Sequence changes in a minibinder against a nucleoside phosphorylase domain

The target is a bacterial nucleoside phosphorylase domain-containing protein.

Target sequence: MKEHEYIRQTLERYTGSSLETFCDHLLITNFKPYIRRFQEKTEGVYSEGNFRVVHAAEMNCTMIDFGIGSPQAALLINCLAYLDQLKSVIMLGMCGGIDDTLAVGDFLIPSAAIRGEGTSRHYLPPEFPAIPASSVNLYCIGAVRKAGLAPRCGIVYTTDRRLWEFDEDFVDYLRKQRILGIEMELATLFSVAYHYEIPTGSIMLVSDMPLNKRGVKDKKRHEEIYTNHMEPHLELGIDAVLNLQRSWGAVEKRLRSEW

Starting minibinder: GKLSEEDQKEYNKLQREFDKEVDKLMRISDEADVMFAERLNSPGFNAKEYLEDLAEEVEDEDLREAIKEVGKKMDEIKEKVKKLFEKAKNS

Structure prediction before any mutation:
Amino acid sequence: MKEHEYIRQTLERYTGSSLETFCDHLLITNFKPYIRRFQEKTEGVYSEGNFRVVHAAEMNCTMIDFGIGSPQAALLINCLAYLDQLKSVIMLGMCGGIDDTLAVGDFLIPSAAIRGEGTSRHYLPPEFPAIPASSVNLYCIGAVRKAGLAPRCGIVYTTDRRLWEFDEDFVDYLRKQRILGIEMELATLFSVAYHYEIPTGSIMLVSDMPLNKRGVKDKKRHEEIYTNHMEPHLELGIDAVLNLQRSWGAVEKRLRSEW
Amino acid sequence: GKLSEEDQKEYNKLQREFDKEVDKLMRISDEADVMFAERLNSPGFNAKEYLEDLAEEVEDEDLREAIKEVGKKMDEIKEKVKKLFEKAKNS
Repeated sequence: MKEHEYIRQTLERYTGSSLETFCDHLLITNFKPYIRRFQEKTEGVYSEGNFRVVHAAEMNCTMIDFGIGSPQAALLINCLAYLDQLKSVIMLGMCGGIDDTLAVGDFLIPSAAIRGEGTSRHYLPPEFPAIPASSVNLYCIGAVRKAGLAPRCGIVYTTDRRLWEFDEDFVDYLRKQRILGIEMELATLFSVAYHYEIPTGSIMLVSDMPLNKRGVKDKKRHEEIYTNHMEPHLELGIDAVLNLQRSWGAVEKRLRSEW
Repeated sequence: GKLSEEDQKEYNKLQREFDKEVDKLMRISDEADVMFAERLNSPGFNAKEYLEDLAEEVEDEDLREAIKEVGKKMDEIKEKVKKLFEKAKNS
């Protein structure tokens, strides 16, 4: 009782929201522009604490910007584990494209994330893979295909260090292992959610190509990047959630045989 | 290469300093969130030049200077990290 109450109060404080306000399905993201755009599109109720939150009751979706890094991802999912109505979480994140067939603007639907971070070891043994719920991932794939785009499915690497690009041995490893992309949260997100039996999926936008030697003489303004890639990314997330919740009976049945 | 134990400690310190600069940007500008942070990690990306371009869209003079200082510091940190891994490559 005391432990449950503390975690419940932490979630309320961090979001500026009572638990009853949360919708059943969540979109989660790393950054403020997604929250702003989601609020504009849904006319949802904004609140904040350590996290920025929009509750879009009409579509039964809450969006949370939880910041960057594995500790923040773990903190969020730990708190969400005590949200009784929670049904699903879809991450809308960004990643560096590693595979040289990728380009900025492509969408990855990770099938697994390599646990290149220390946070997940508090939740799962080191030999366990960090994987999403495939029943949720199906809807992420479906949204991308419905938009006339080609999703890339495969393995991403989750890192807890910056400036890894200067480590040539690590770069060689990423290429040899055919890693599609690199980012900072998914392995933690998938591991902690698996521990708590929270169904997850993700749609990851390739925001840059960190190993591209041409260098980015990119005169594209931040506005153009957000307009050209963020808006479609957000629309994919919304479509995935809407279809997921419309089919929740089938999804839930699949999850029982999956986990 | 593998970094020495001493150089690994220095790398860890530099990473924390870089995270601190990223946090400053995320408080200053919506545009600096994730796309910005990911690009700033790239060895070929000039953080100072990019942030000077971003700063041109900011009307507040004090805020504009804060953004430019972050870019300068990020490039200094990247140069130090580069030297650590160049040293390891030659060992």

All structures and outcomes here are computed rather than measured, with each change judged from a predicted model of the interface.

1. We begin with R39M in the binder's loop and F85N in its third helix, and this mutant is predicted to bind far worse. Binder Phe85 originally rests against target Phe166 and Asp167, while Arg39 only grazes the target around Asp208. The mutant cannot be placed reliably on the target. Lost aromatic packing is a plausible cause, but we cannot separate the two changes. The starting design remains the current lead.

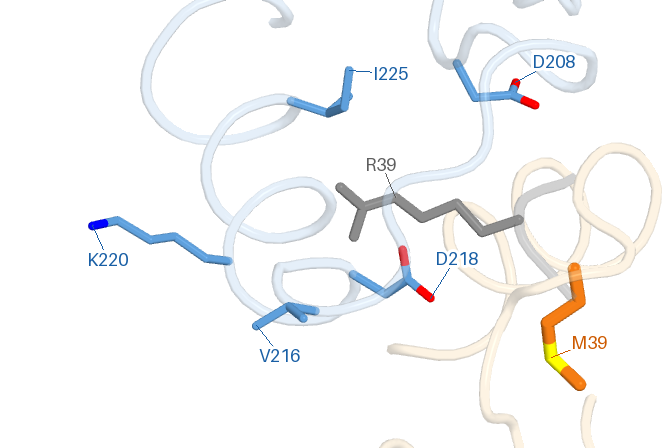
R39M is shown with target Asp208, Val216 and Asp218, the old side chain in gray, the new one in orange and target residues in blue. Throughout, dashed lines are the polar contacts of just the one model drawn; the text counts only contacts that most of the models share.

2. E31V, in the first helix, is predicted to be neutral. The glutamate brushes target His222 and Tyr226, and the valine finds no lasting partner. The binder shifts, bringing its Phe36 against target Phe31 and Met94 while its Asp30 loses packing with target Lys32. We leave this change behind.

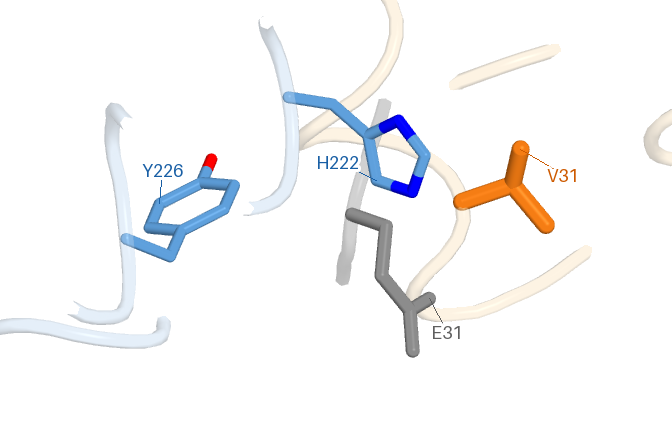
E31V appears beside target His222 and Tyr226.

3. With the loop changes V34I and N41V, the modelled interaction stays about as strong. Val34 lies against target Met94, whereas the larger isoleucine, in a shifted pose, only skims target Pro33. Position 41 stays at the fringe. Salt bridges form elsewhere as packing against target Arg161 disappears, perhaps an even trade, and neither change is kept.

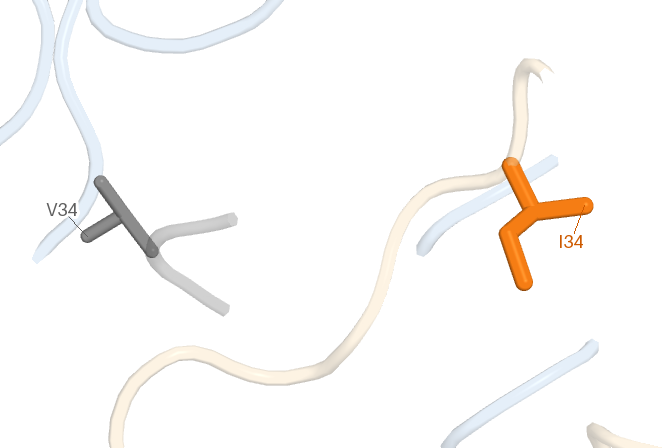
V34I is shown with the old binder laid onto the new pose.

4. F18E in the first helix, together with D33S in the loop, is predicted to destabilize the complex severely. In the current lead, Phe18 covers target Arg162 and Leu163, and Asp33 meets target Pro33. The mutant has no dependable pose and is dropped. A carboxylate is probably a poor substitute for a ring beside leucine, although the serine may contribute too.

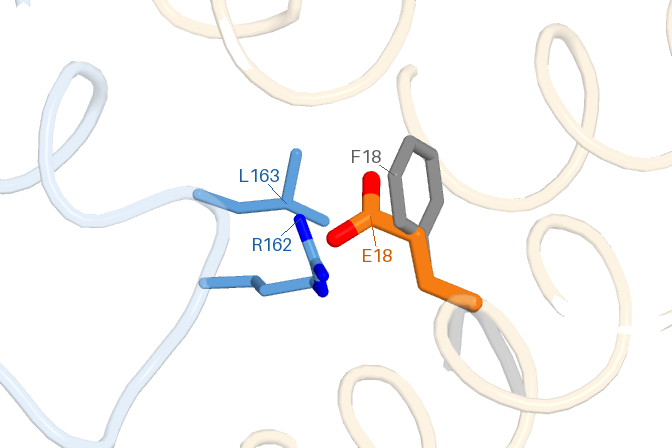
F18E is shown near target Arg162 and Leu163, with the mutant laid onto the earlier design's pose.

5. D33N alone gives an about equally good predicted binder. The amide gives up the contact with target Pro33, and as the pose moves, binder Asp30 loses its salt bridge to target Lys32. The negative charge at position 33 thus seems dispensable, but the current lead stands.

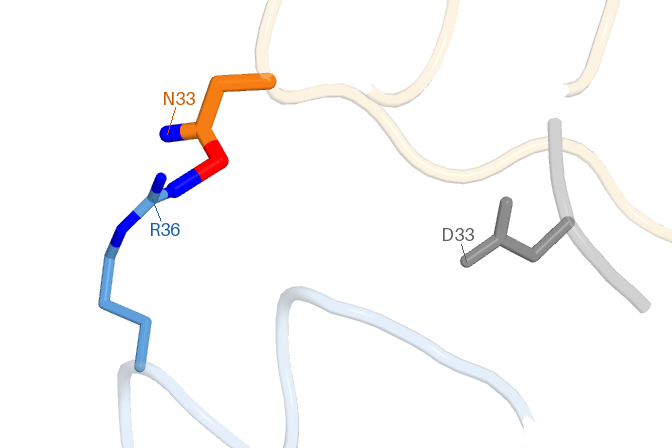
D33N appears with target Arg36, the old binder laid onto the new pose.

6. Pairing D30E in the first helix with E56D in the second leaves predicted binding essentially unchanged. Asp30 forms salt bridges with target Lys32 and Arg36; the longer glutamate, in a shifted pose, pairs with target Arg52 instead. This basic patch apparently offers an acid alternative partners. Position 56 has no persistent contact either way, and we keep neither change.

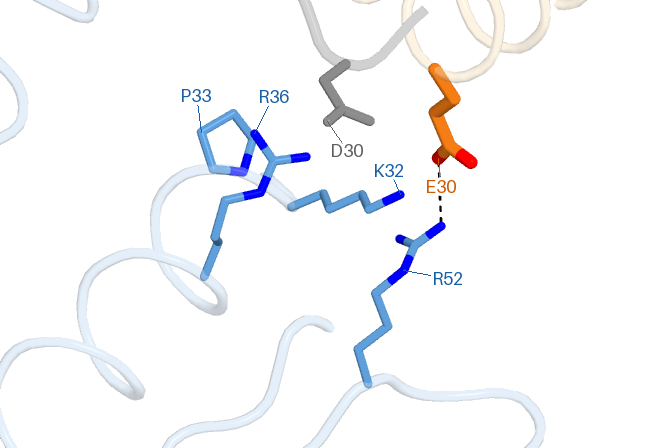
D30E is shown among target Lys32, Pro33, Arg36 and Arg52.

7. The loop changes E38Q and S42E are together predicted to be neutral. Gln38 removes a negative charge near target Asp208 and settles against target Ser207. Glu42, however, puts a new one beside that same aspartate, while forming a salt bridge with target Arg221. The repulsion may simply have moved, and the pair is set aside.

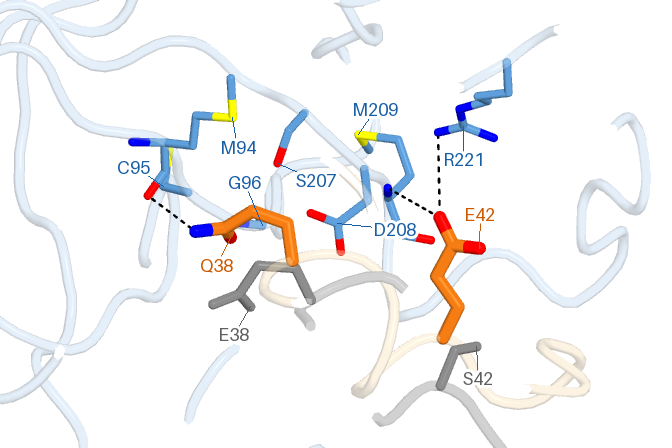
E38Q and S42E appear with target residues including Ser207, Asp208 and Arg221.

8. The loop mutant D33Y is predicted to bind about as well as the current lead. The ring lies against target Phe31 and Ile68, replacing the aspartate's contact with Pro33. The contacts do not explain why this hydrophobic packing brings no gain, and Asp33 stays.

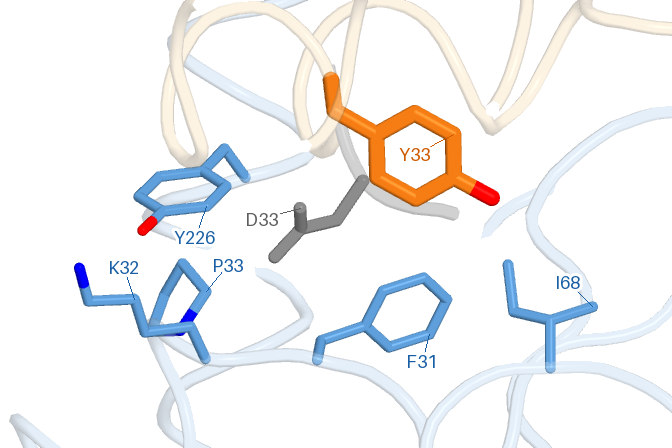
D33Y is shown with target Phe31, Pro33 and Ile68.

9. Combining N41V in the loop with K82R in the third helix makes little difference to the modelled interaction. Val41 only skirts target Leu163 and Glu165. Arg82 leans on target Phe166 as the lysine does, probably because both offer a long aliphatic stem. Despite new salt bridges elsewhere, the current lead holds.

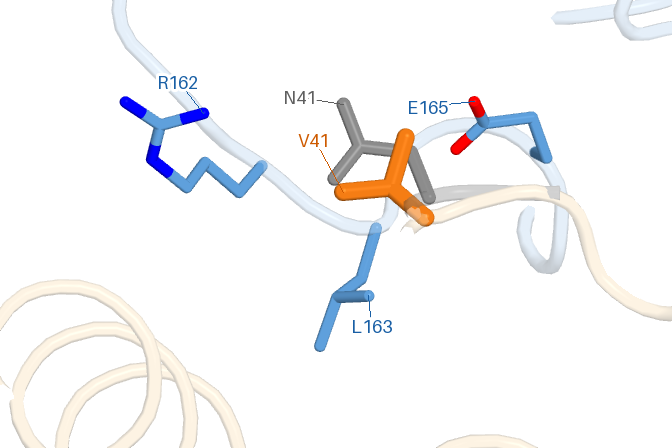
N41V appears near target Arg162, Leu163 and Glu165.

10. V81A, in the third helix, is predicted neither to stabilize nor to destabilize the complex. Alanine still reaches target Leu163 and Phe166, so this hydrophobic patch seems to tolerate a smaller side chain here. We retain the valine.

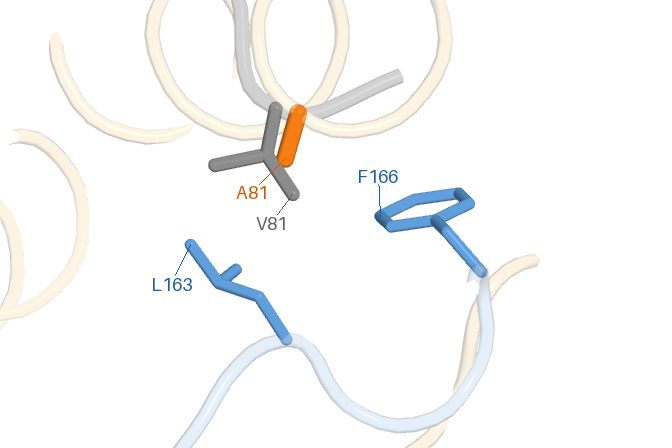
V81A is shown against target Leu163 and Phe166.

11. In the same helix, I77V is also predicted to be neutral. Both side chains make only glancing contact with target Leu163, so trimming a carbon presumably costs little. The change is not adopted.

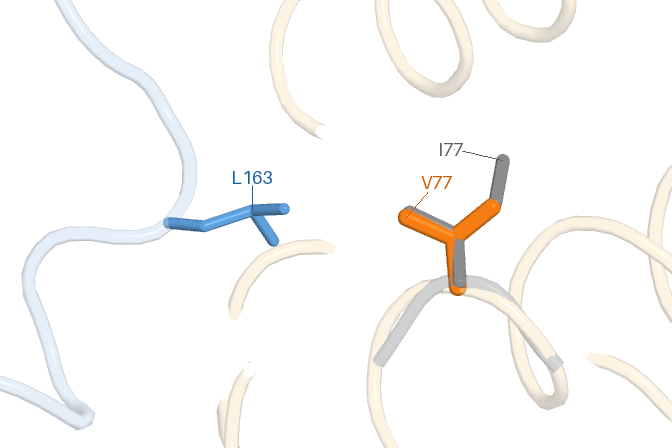
I77V appears beside target Leu163.

12. S42T in the loop and F85S in the third helix make a much poorer predicted binder, which we discard. Thr42 remains peripheral. Ser85 still touches target Phe166 and hydrogen bonds to its backbone, but packing against target Asp167 is lost and the pose shifts. Both mutants lacking the ring at 85 fare badly, suggesting that it matters, though each carries a second change.

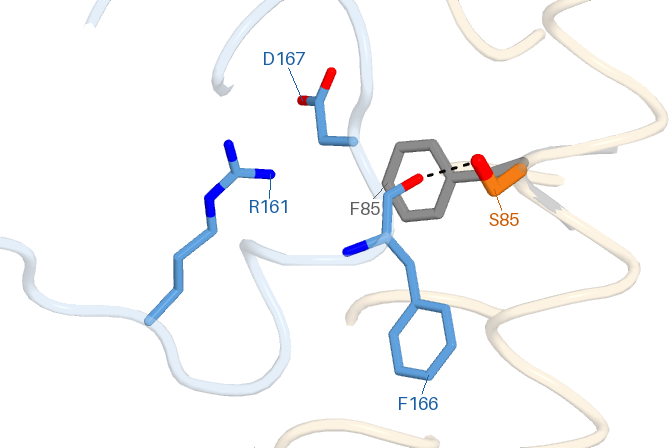
F85S is shown with target Arg161, Phe166 and Asp167.

13. F85Y leaves the modelled interaction about as strong as before. Tyrosine preserves the packing against target Phe166 and Asp167 and adds a hydrogen bond to target Arg161. This fits the idea that the ring does the work and the hydroxyl adds little. Phe85 stays.

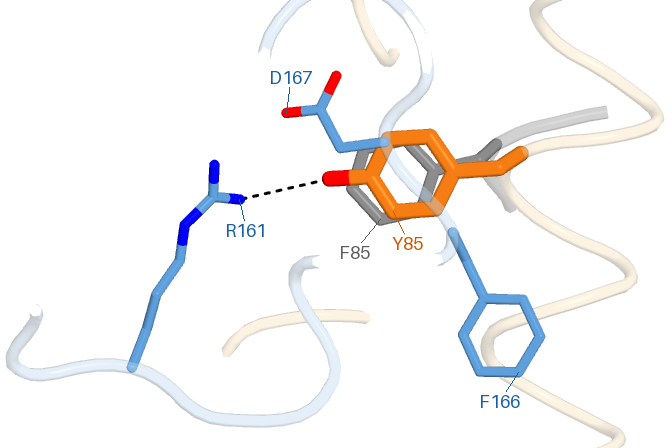
F85Y appears with target Arg161, Phe166 and Asp167.

14. With M35D and N41V, both in the loop, the modelled interaction gets stronger. Met35 lies against target Ile225; in the shifted pose, Asp35 instead meets target Pro33 and forms a salt bridge with Arg36. Val41 now rests on target Arg162, and binder Asp30 and Asp33 gain salt bridges to target Arg52 and Lys32, respectively. Another acid plausibly suits this basic patch. N41V brings no gain in its earlier pairings, but M35D is never tested alone, so the credit belongs to the pair. This mutant becomes the current lead.

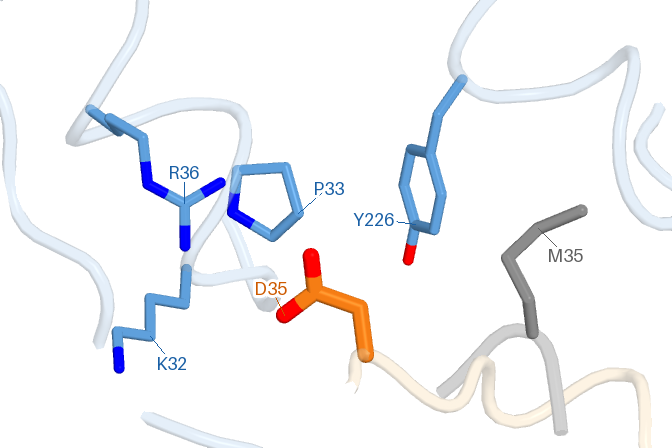
M35D is shown with target Lys32, Pro33 and Arg36, the old binder laid onto the new pose.

15. Adding the loop changes S42G and F45Y is predicted to be beneficial. Glycine gives up the serine's faint contacts with target Glu165 and Asp208, while Tyr45 lies against target Asp218, where phenylalanine has no steady partner. Nearby, binder Glu38 gains a salt bridge to target Arg162, and binder Arg39 and Leu40 meet target Cys95 and His222, respectively. Glycine's flexibility, the more polar ring, or both may help the loop settle. We carry both forward.

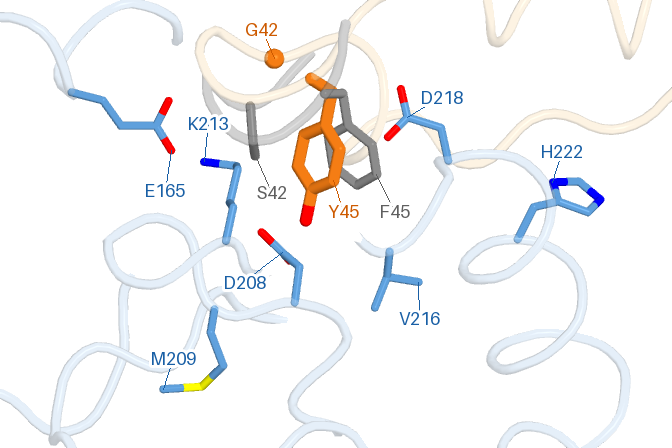
F45Y and S42G appear with target residues including Glu165, Asp208, Lys213 and Asp218.

16. G44D, in the same loop, is predicted to be deleterious. Gly44 has no regular target contact, and the aspartate merely grazes target Arg214. Yet binder Leu40, Pro43 and Tyr50 lose their packing against target Arg221, Leu163 and His222, respectively, and binder Glu57 approaches the like-charged target Glu223. The glycine may permit a backbone shape that positions its neighbours, and it stays.

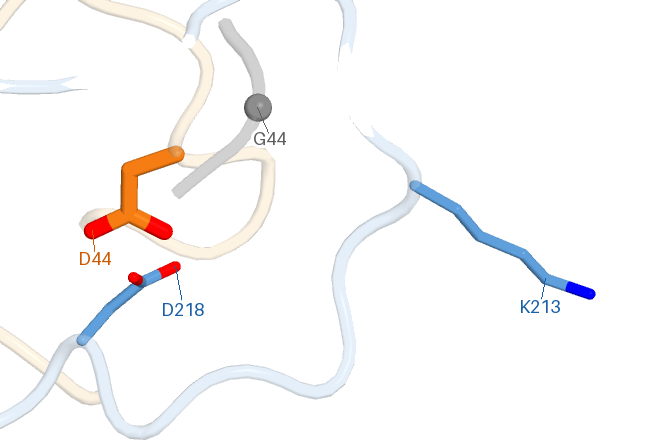
G44D is shown with target Lys213 and Asp218.

17. The loop mutant A37N is predicted to bind better than the current lead. Alanine scarcely reaches target His222 and Tyr226, whereas the longer, polar asparagine hydrogen bonds to Tyr226. Target Lys32 also gains hydrogen bonds from binder Ser29 and a salt bridge with binder Asp35. The new bond may steady this stretch of the binder, and we keep the change.

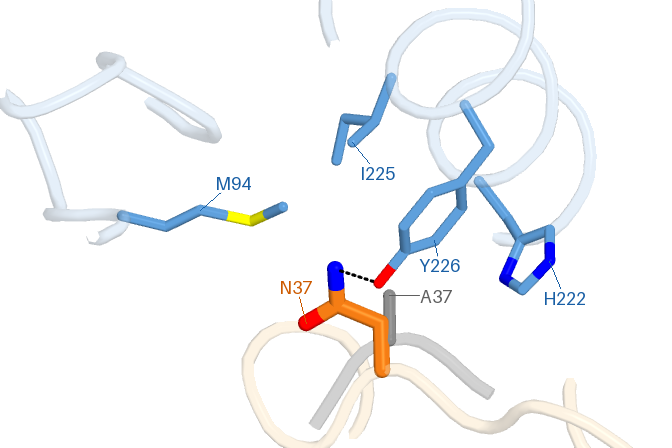
A37N appears with target Met94, His222, Ile225 and Tyr226.

The best design overall carries M35D, A37N, N41V, S42G and F45Y. It is a far better predicted binder than the starting design, and its interface is modelled with confidence.

Final sequence: GKLSEEDQKEYNKLQREFDKEVDKLMRISDEADVDFNERLVGPGYNAKEYLEDLAEEVEDEDLREAIKEVGKKMDEIKEKVKKLFEKAKNS

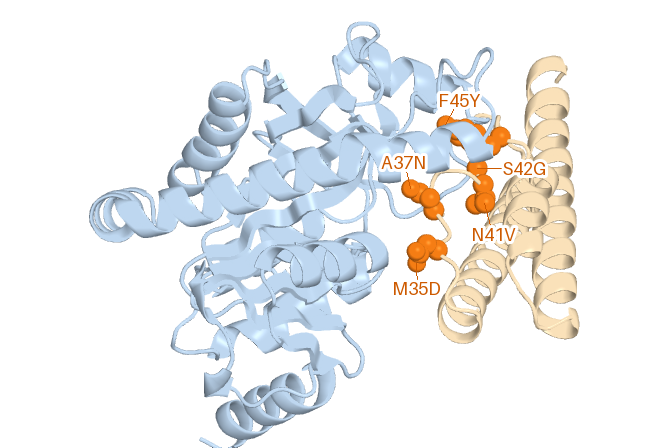
The whole final complex is shown with the target in pale blue, the binder in pale orange and the side chains that differ from the start as orange spheres.

So what does this target want from a binder? The predictions favor nonpolar cover for target Leu163 and Phe166, supplied by binder Phe18, Val81 and Phe85 and the stems of Lys78 and Lys82. Position 85 accepts phenylalanine or tyrosine, and position 81 tolerates alanine. They also favor acids facing the target's basic residues: binder Asp30 and Asp35 at the patch of Lys32, Arg36 and Arg52, and binder Asp19 and Glu38 at Arg162.

Every retained change lies in the binder's loop between the first two helices. There the predictions favor a hydrogen-bonding side chain at 37 for target Tyr226, Asp35 together with Val41, and Gly42 together with Tyr45. In that setting, binder Arg39 forms a salt bridge with target Asp208. They argue against aspartate in place of Gly44 and, on the evidence of paired changes only, against trading the rings at 18 and 85 for charged or small polar side chains. An extra contact does not guarantee better predicted binding, so each change has to be read against the whole interface.